The difficulty with this site is that it asks for two kinds of chemistry at once. The target is a tail assembly chaperone from Ktedonobacteraceae, a member of a protein family that helps phage tails assemble. One side of the site is acidic: Glu24 and Glu26 on a strand, Asp29 in the loop beside it, and Glu108 and Glu111 on a helix. The other side is a greasy patch made of Phe73, Leu77, Leu118 and Ile121, with the target's Lys45, Lys49 and Lys124 around its rim. A binder has to answer the acids, fill the patch and deal with the lysines, all with one small fold.

Target sequence: MSEQFLFDDFFVAQDASDEGELIEVEINDRLVPVYIKRGLSFEDKAAAKAVGVKQRVKPNGEVEIVSMDEAAFAVELLYRCIVSWPFVYSSGRKVPVSRENIRLMLSEGAEAVAQVLLQRINKKREAKQPFTTPSE

The binder is an 88-residue helical miniprotein. Its helix 1 and the loop around residues 58 to 65 face the acidic strand, and its helix 4 lies over the patch and the lysines.

Starting binder sequence: SLKRRYLKRANYLIRKKYDKLSEEKRKEAEEIKEQIKNAKSDDEIYELQRELNEVLGVPSAGAKPTKKDREERSKAILEFFDADDSNN

The two are predicted to dock like this:
């Protein structure tokens, strides 16, 4: 029987109708339901990393990491991962998920969401490591 | 007061999560709430609140991150950066 290389096993589907995975995080003493992407594409991960470090090119062509900007990293990570959040303005209009609005979040909220995202990303990487049967 | 705030917060979170908790977890959460009520210092309240969130399965940054909390966050960020690129 031929081996199949199914799209869903090798790609992150970009289905606009997929509401994502629900997480519930505590922000400002309230339980906030946030929907996040089920996985990040190569592009999403690369974008968050690129924003999170400052680099320079040495005269010999090598890239050197000068510093790490954890705040910029967190903003980009949240932007790339959040599908929807329940926040509304006083008018009742939805607050769009944007980098600007993420920068305005209470730090405790942005940190809580980022912590969940990193744990999920790191855990999924561990689950994909070889030599574990699917039934475990 | 801080204690009054965190008792109100504990009641809210327990109520929201109650139906999703096992009887054992419900008992643990109520015990932590009682310990908050009897706490003698603000640092004890902060620690108990973190334990409560863990029992309830509710992610939170917490009110006062400990050294251990900061180390865990830094480790997770570095793991994200290092796992995909060997020449950082």
């Amino acid at each position: 029987m031929s081996e199949q290389f199914l799209f869903d096993d090798f790609f992150v589907a970009q289905d606009a109708s997929d509401e994502g995975e629900l997480i519930e995080v505590e922000i400002n003493d309230r339980l906030v339901p946030v929907y996040i992407k089920r996985g990040l594409s190569f592009e999403d991960k690369a974008a968050a990393k690129a924003v999170g470090v400052k680099q320079r090119v040495k005269p010999n062509g090598e890239v050197e990491i000068v510093s790490m900007d954890e705040a910029a990293f967190a903003v980009e990570l949240l932007y790339r991962c959040i599908v929807s959040w329940p926040f509304v303005y006083s008018s009742g209009r939805k607050v769009p998920v944007s980098r600007e609005n993420i920068r305005l979040m209470l730090s405790e909220g942005a940190e809580a969401v980022a912590q969940v995202l990193l744990q999920r990303i790191n855990k999924k990487r561990e689950a994909k490591q070889p030599f574990t049967t699917p039934s475990e | 007061s801080l204690k009054r705030r965190y008792l109100k917060r504990a009641n809210y979170l327990i109520r929201k999560k109650y139906d999703k908790l096992s009887e054992e977890k419900r008992k643990e959460a109520e015990e932590i709430k009682e310990q908050i009520k009897n706490a003698k210092s603000d640092d004890e309240i902060y620690e108990l609140q973190r334990e409560l969130n863990e029992v309830l399965g509710v992610p939170s940054a917490g009110a006062k991150p400990t050294k251990k909390d900061r180390e865990e966050r830094s480790k997770a960020i570095l793991e994200f950066f290092d796992a995909d690129d060997s020449n950082n």

The structures here are predicted, and the verdicts of better or worse are computed from them, not measured. Each design below was compared with the parent, meaning the best design up to that point.

The first design combined Ala61→Phe and Phe81→Ser. In the parent, loop residue Ala61 packed on the target's Glu108, while Phe81 on helix 4 sat against the target's Lys49, Gly52, Val53 and Phe73. The pair was predicted to be harmful, and the parent stayed as it was. The model gave no binding pose that could be trusted, so no new contacts can be read. A likely factor is that serine is too small and polar to replace a phenylalanine beside the target's Val53 and Phe73.

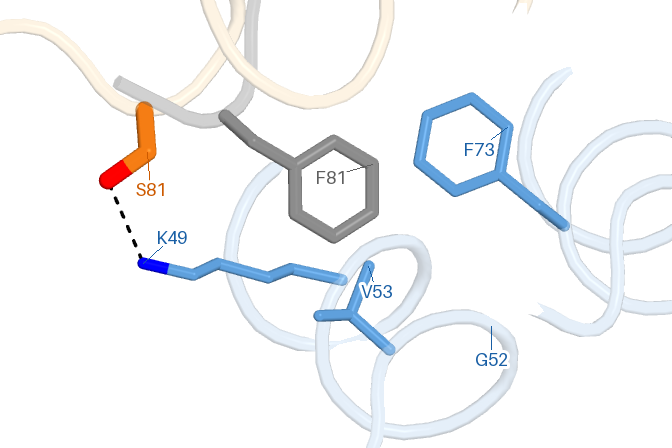
Close-up of Phe81→Ser, with the old side chain in gray, the new one in orange and the target's Lys49, Gly52, Val53 and Phe73 in blue. These views use one predicted model apiece and draw its polar contacts as dashes; the text goes by what most predictions agree on, which may be fewer bonds.

Next came Phe80→Tyr, Ala83→Leu and Asp85→Ile, all on helix 4. Phe80 was a major contact, packing on the target's Lys45, Ala48, Lys49, Phe73, Leu118 and Ile121, and its backbone hydrogen-bonded to Lys49. Ala83 packed on the target's Arg125, and Asp85 only grazed Lys49. This triple substitution was computed to be unfavorable, so the parent was kept. Again there was no reliable pose to inspect. One plausible cost is the loss of an acid at 85, close to a target lysine, but the three changes can't be separated.

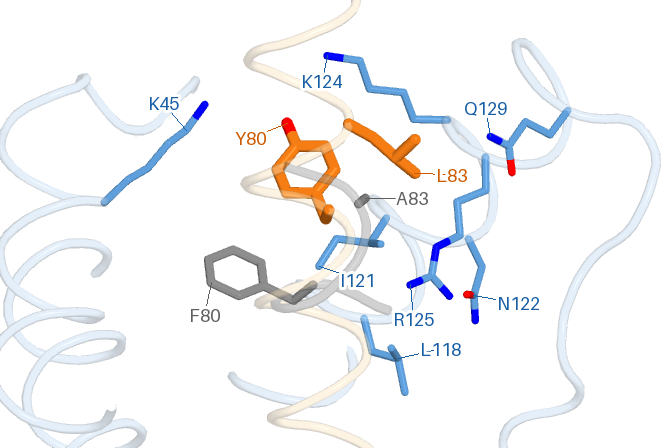
Close-up of Phe80→Tyr and Ala83→Leu, with the target's Lys45, Leu118, Ile121, Asn122, Lys124, Arg125 and Gln129.

The third design paired Tyr12→Arg with Phe81→Asp. Tyr12, on helix 1, packed on the target's Arg30, and its side chain hydrogen-bonded to the backbone of Leu31. Phe81 held the same contacts as before. The result was predicted to be deleterious, and the parent did not change. The prediction didn't settle on a dependable pose. Arginine at 12 would put a positive charge near the target's own Arg30, which probably didn't help.

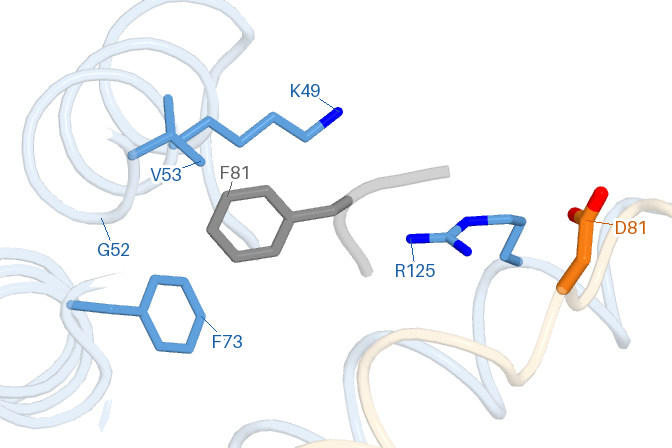
Close-up of Phe81→Asp, with the variant laid onto the earlier design's pose and the target's Lys49, Gly52, Val53, Phe73 and Arg125 drawn.

Then Tyr12→Asp, Ser60→Met and Ala76→Asp were tried together. Tyr12 still had its Arg30 and Leu31 contacts, Ser60 in the loop hydrogen-bonded to the target's Glu26, and Ala76 on helix 4 packed on Leu118 while its backbone hydrogen-bonded to Asn122. This combination, too, was predicted to be harmful and was dropped. No confident placement came out of the model. Methionine can't make the side-chain hydrogen bond that serine made to Glu26, and that may be part of the loss.

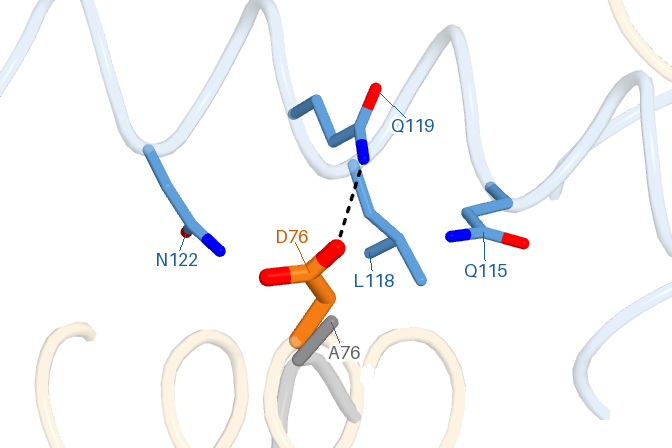
Close-up of Ala76→Asp, with the target's Gln115, Leu118, Gln119 and Asn122.

The fifth design carried Arg9→Lys and Phe80→Asp. Arg9, on helix 1, packed on the target's Glu26 and Asp29 and formed a salt bridge with Glu26. Phe80 was still the broad contact described above. Together the two were predicted to be beneficial, and both were carried into a new parent. Lys9 now made salt bridges with both Glu26 and Asp29, while Asp80 packed on Ile121 and made a salt bridge with the target's Lys124. The whole pose shifted as well, so neither substitution can claim the credit. A plausible reading is that the acid at 80 gained an opposite charge to pair with, which phenylalanine could not use that way.

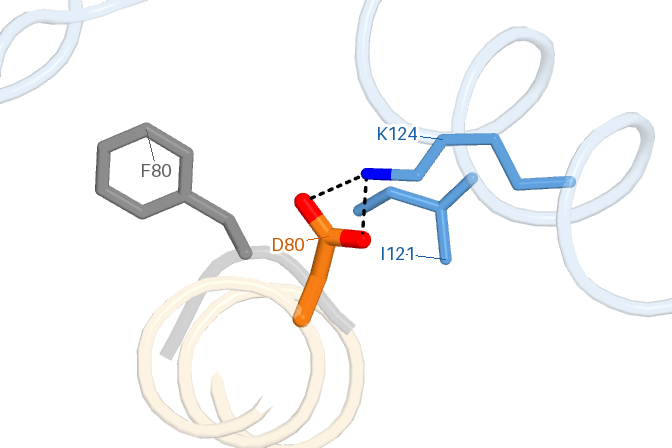
Close-up of Phe80→Asp, with the old binder laid onto the new pose and the target's Ile121 and Lys124 drawn.

On that parent, Val58→Asn and Asp84→Gln were made. Val58, in the loop, packed on the target's Val25, Glu26 and Leu31, and Asp84, on helix 4, made salt bridges with Lys45 and Lys124. The pair was computed to be unfavorable, leaving the parent in place. Asn58 kept only Leu31, and Gln84 kept just a hydrogen bond to Lys45. Glutamine has no charge, so it could not replace the two salt bridges, which likely counted against it.

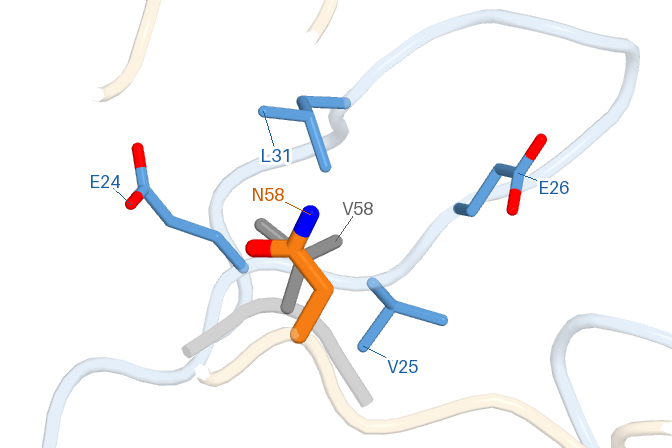
Close-up of Val58→Asn, with the target's Glu24, Val25, Glu26 and Leu31.

Lys9→Tyr and Pro65→Asn followed. Lys9 held its salt bridges to the target's Glu26 and Asp29, and Pro65, in the loop, packed on Glu111. This design was predicted to be strongly harmful, and neither change was kept. The model no longer offered a pose worth reading. Tyrosine carries no positive charge to offer two acids, which probably explains some of the drop.

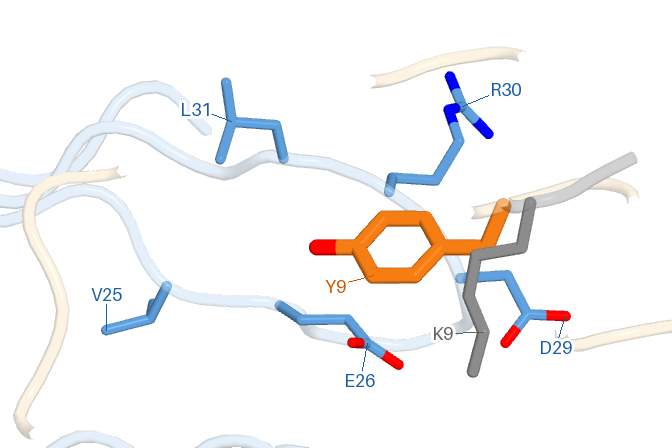
Close-up of Lys9→Tyr, with the variant laid onto the earlier design's pose and the target's Val25, Glu26, Asp29, Arg30 and Leu31 drawn.

The eighth design put together Pro59→Val and Asp82→Asn. Pro59, in the loop, packed on the target's Val25 and Val116 and shared a backbone-to-backbone hydrogen bond with Glu26. Asp82, on helix 4, made a salt bridge with Lys49. The outcome was predicted to be highly beneficial, and both substitutions joined the parent. Val59 made backbone-to-backbone hydrogen bonds with both Glu24 and Glu26 and also reached Ala112, while Asn82 held Lys49 by a hydrogen bond instead of a salt bridge. The added backbone pairing is a reasonable candidate for the gain, though the two changes were never tested apart.

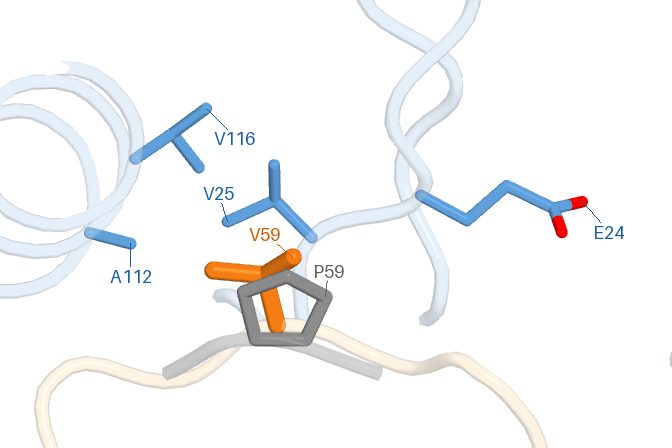
Close-up of Pro59→Val, with the target's Glu24, Val25, Ala112 and Val116.

Val58→Met was then combined with Pro65→Asn. By now Val58 packed on the target's Glu26 and Leu31, and Pro65 on Glu111. The design was predicted to be deleterious, so the parent stood. Met58 kept the old contacts and added Glu24, and Asn65 still packed on Glu111. Small losses appeared nearby, at Tyr12 against Leu31 and Val59 against Val25, but the contacts do not really explain the result.

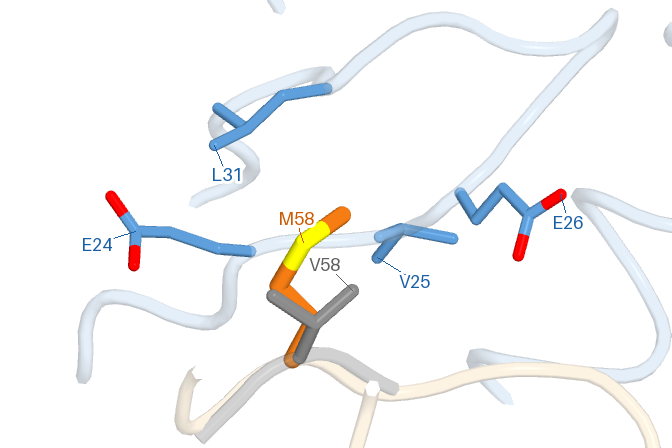
Close-up of Val58→Met, with the target's Glu24, Val25, Glu26 and Leu31.

Another design joined Tyr12→Phe to Arg70→Asp. Tyr12 packed on the target's Arg30 and Leu31, with its side chain hydrogen-bonded to the backbone of Leu31, and Arg70 on helix 4 packed on Glu111. The pair was computed to be very unfavorable and was not carried forward. Phe12 touched only Asp29, and Asp70 sat near Glu111. Setting one acid beside another is a likely source of strain here, though the loss of tyrosine's hydroxyl came along with it.

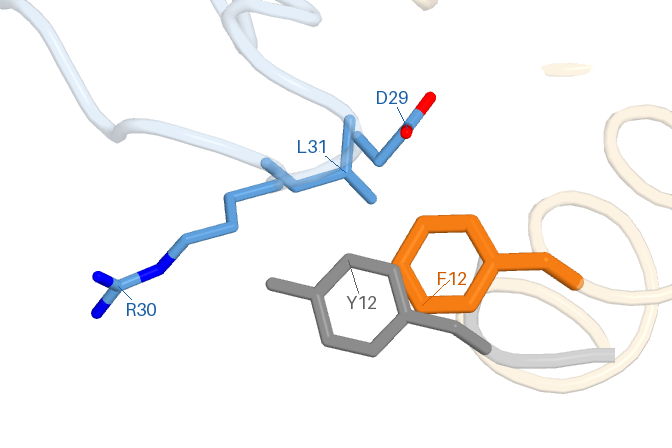
Close-up of Tyr12→Phe, with the target's Asp29, Arg30 and Leu31.

Tyr12→Phe returned alongside Lys9→Arg and Arg73→Leu. Lys9 and Tyr12 had the contacts already given, and Arg73 on helix 4 made a salt bridge with the target's Glu111 while packing on Ala114 and Leu118. The triple was predicted to be severely harmful, and the parent was retained. Arg9 kept Glu26 but lost Asp29, Phe12 hardly made contact, and Leu73 packed on Glu111, Ala114, Gln115 and Leu118. Leucine gained some packing but has no charge for Glu111, which may be one reason among several.

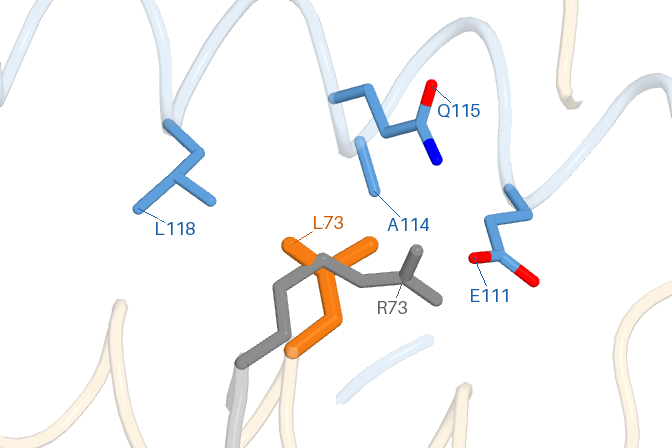
Close-up of Arg73→Leu, with the target's Glu111, Ala114, Gln115 and Leu118.

Ser74→Val and Asp84→Trp came next, both on helix 4. Ser74 hydrogen-bonded to the target's Glu70 and packed on Glu70 and Phe73, while Asp84 bridged Lys45 and Lys124. This design was predicted to be strongly deleterious, so nothing was adopted. Val74 packed only on Glu70, and Trp84 lay on Leu40, Lys45 and Ile121. The tryptophan found nonpolar neighbors, but it is uncharged and could not replace two salt bridges, a probable part of the penalty.

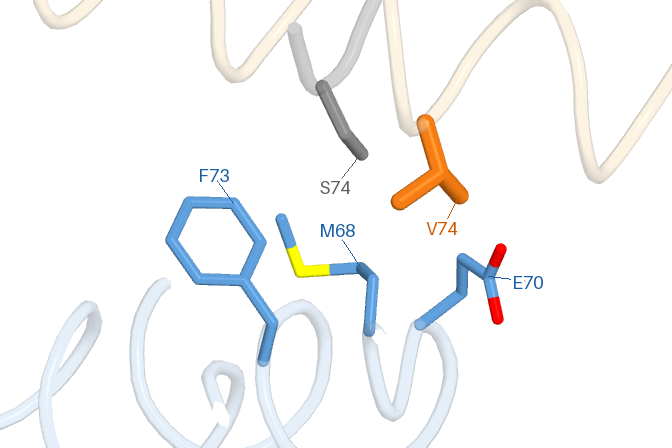
Close-up of Ser74→Val, with the target's Met68, Glu70 and Phe73.

Lys16→Met, Leu78→Lys and Phe81→Ser were made together. Lys16, on helix 1, only brushed the target's Leu31. Leu78 packed on Lys49, Val53, Ile65 and Met68, and Phe81 now sat against Leu40, Lys45, Phe73 and Leu77. The set was computed to be highly unfavorable and was discarded. Met16 behaved much like the lysine it replaced, Lys78 kept only Ile65, Ser81 made only faint contacts, and the pose moved. Polar or charged side chains in place of two nonpolar ones probably suited this greasy stretch poorly.

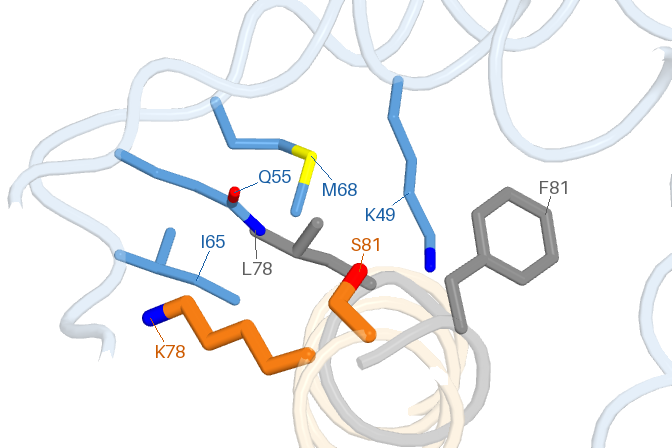
Close-up of Leu78→Lys and Phe81→Ser, with the old binder laid onto the new pose and the target's Lys49, Gln55, Ile65 and Met68 drawn.

The following design tested Asp80→Arg with Asp85→Tyr. Asp80 packed on the target's Ile121 and made a salt bridge with Lys124. Asp85 packed on Phe42 and made a salt bridge with Lys49. The pair was predicted to be harmful, and the parent was unchanged. Arg80 still packed on Ile121 but came near the target's Arg125, and Tyr85 kept Phe42 and hydrogen-bonded to its backbone. Both salt bridges to lysines were gone, and a positive charge now faced another, which is the likeliest trouble.

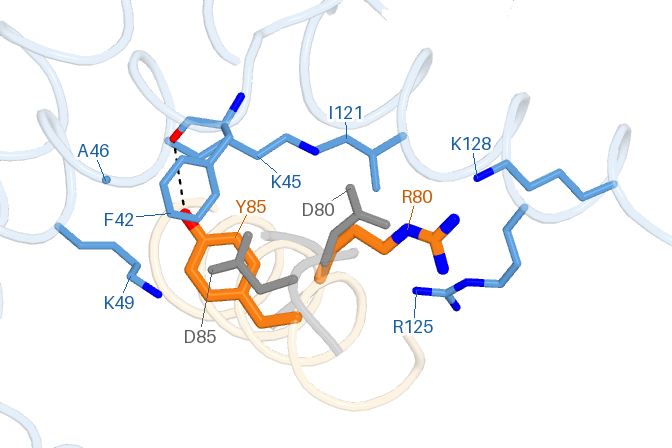
Close-up of Asp80→Arg and Asp85→Tyr, with the target's Phe42, Lys45, Ala46, Lys49, Ile121, Arg125 and Lys128.

Two loop positions changed in Val58→Ala plus Ala61→Leu. Val58 packed on the target's Glu26 and Leu31, and Ala61 on Glu108. The combination was predicted to be very harmful and went no further. Ala58 barely met Glu24 and Leu31, whereas Leu61 packed on both Glu108 and Glu111. Extra nonpolar bulk against two acids may be a poor trade, though the weakened contact at 58 could matter as much.

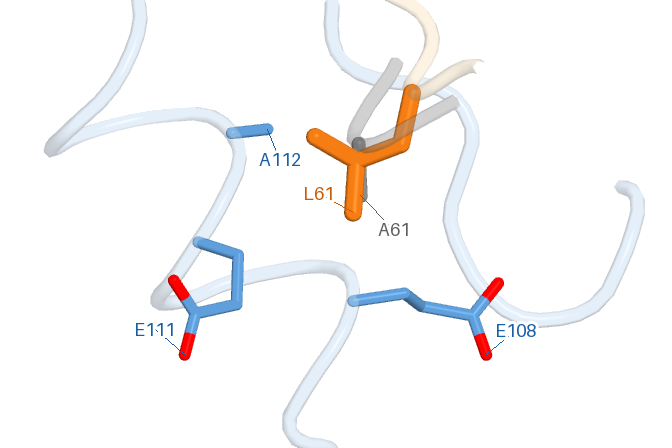
Close-up of Ala61→Leu, with the target's Glu108, Glu111 and Ala112.

Ser60→Glu and Asp80→Glu both introduced glutamate. Ser60 had only light contact with the target's Glu26 and Ala112, while Asp80 still had Ile121 and its salt bridge to Lys124. The design was computed to be extremely unfavorable, and the parent was left alone. Glu60 ended up close to Glu26, and Glu80 held no steady contact with the target, even though it kept the same charge as aspartate. Repulsion between the two glutamates is the plainest suspect.

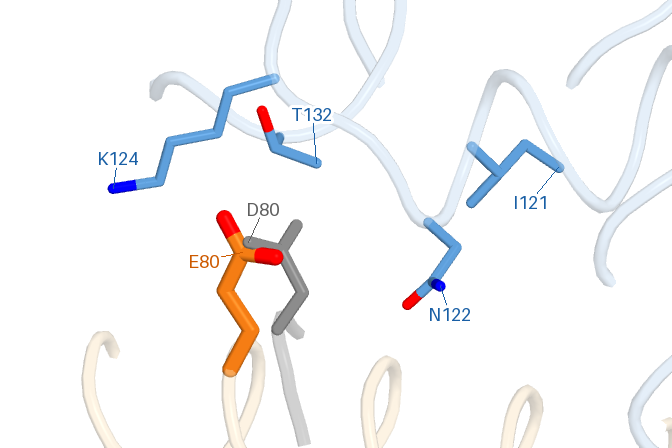
Close-up of Asp80→Glu, with the target's Ile121, Asn122, Lys124 and Thr132.

Gln49→Lys, Gly62→Ile and Ala63→Gly were then combined. Gln49 lies on helix 3 and the other two in the loop, and none of the three had a steady contact with the target. The set was predicted to be beneficial, and all three were carried into the parent. Lys49 formed a salt bridge with the target's Glu26, and Ser60 regained its hydrogen bond to the same residue. Ile62 and Gly63 still didn't touch the target. A new positive charge facing an acid is a sensible explanation, but the loop changes can't be ruled out as contributors.

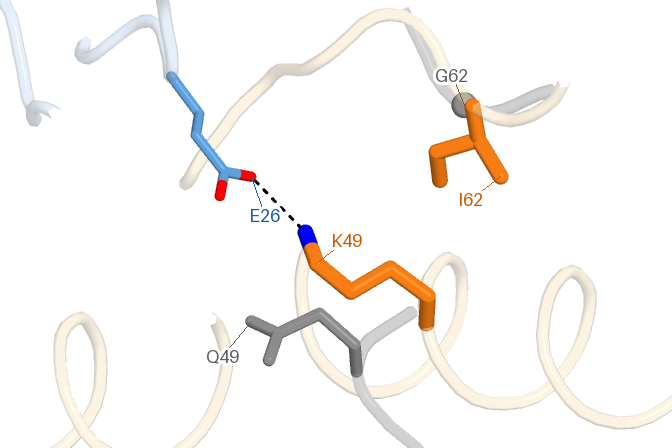
Close-up of Gln49→Lys and Gly62→Ile, with the target's Glu26.

One more design set Lys9→Arg beside Phe81→Ser. Lys9 made salt bridges with the target's Glu26 and Asp29, and Phe81 packed on Leu40, Lys45, Lys49, Phe73 and Leu77. It was predicted to be deleterious, and the parent kept both original residues. Arg9 held both salt bridges and added packing on Asp29, whereas Ser81 retained only Lys45 and a hydrogen bond to Lys49. With the contacts at 9 largely intact, the lost nonpolar packing at 81 looks like the likelier cause.

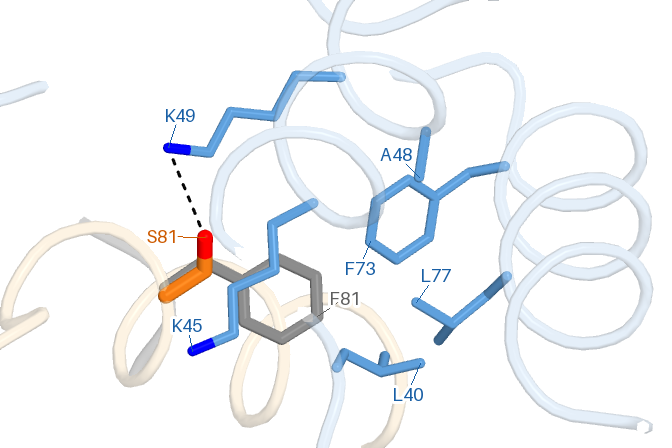
Close-up of Phe81→Ser, with the target's Leu40, Lys45, Ala48, Lys49, Phe73 and Leu77.

The best design overall was therefore the parent that came out of the Gln49→Lys, Gly62→Ile and Ala63→Gly set. It also carries Arg9→Lys, Phe80→Asp, Pro59→Val and Asp82→Asn, and it is predicted to be far better than the starting binder.

Final binder sequence: SLKRRYLKKANYLIRKKYDKLSEEKRKEAEEIKEQIKNAKSDDEIYELKRELNEVLGVVSAIGKPTKKDREERSKAILEDFNADDSNN

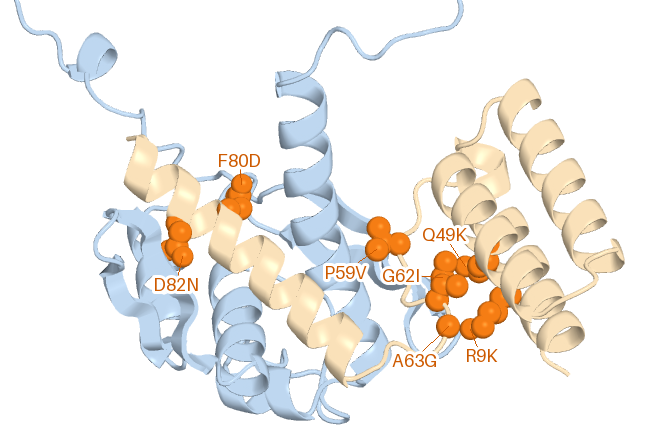
The whole final complex, with the target in pale blue, the binder in pale orange and the side chains that differ from the start shown as orange spheres.

So what does this target want? On the acidic side, the predictions favor positive charge. Lys9, Lys17, Lys20 and Lys49 of the binder all make salt bridges with the target's Glu24, Glu26 or Asp29, and Arg70 and Arg73 do the same with Glu111. Lysine and arginine at 9 can make similar contacts, so the preference for lysine there is less certain. Tyr12 looks worth keeping, since Arg, Asp and Phe all appeared in losing designs, always with other changes.

In the loop, the predictions favor valine at 58 and 59, a small polar serine at 60 and a small alanine at 61. Glutamate at 60 is best avoided beside Glu26, and neither phenylalanine nor leucine at 61 came through.

On helix 4, nonpolar side chains belong at 77, 78 and 81, over the target's Phe73, Leu77, Ile65 and Val53. Serine at 81 failed in three different combinations, and aspartate in one. Acids suit the lysine rim: Asp80 to Lys124, Asp84 to Lys45 and Lys124, and Asp85 to Lys49. Charge alone isn't enough, because glutamate at 80 lost its contact. Nor is an acid needed everywhere, because Asn82 hydrogen-bonds to Lys49 and Gln55 in the best design.

Most of these lessons come from substitutions made together, so treat them as strong hints about the predictions, and as open questions about real binding.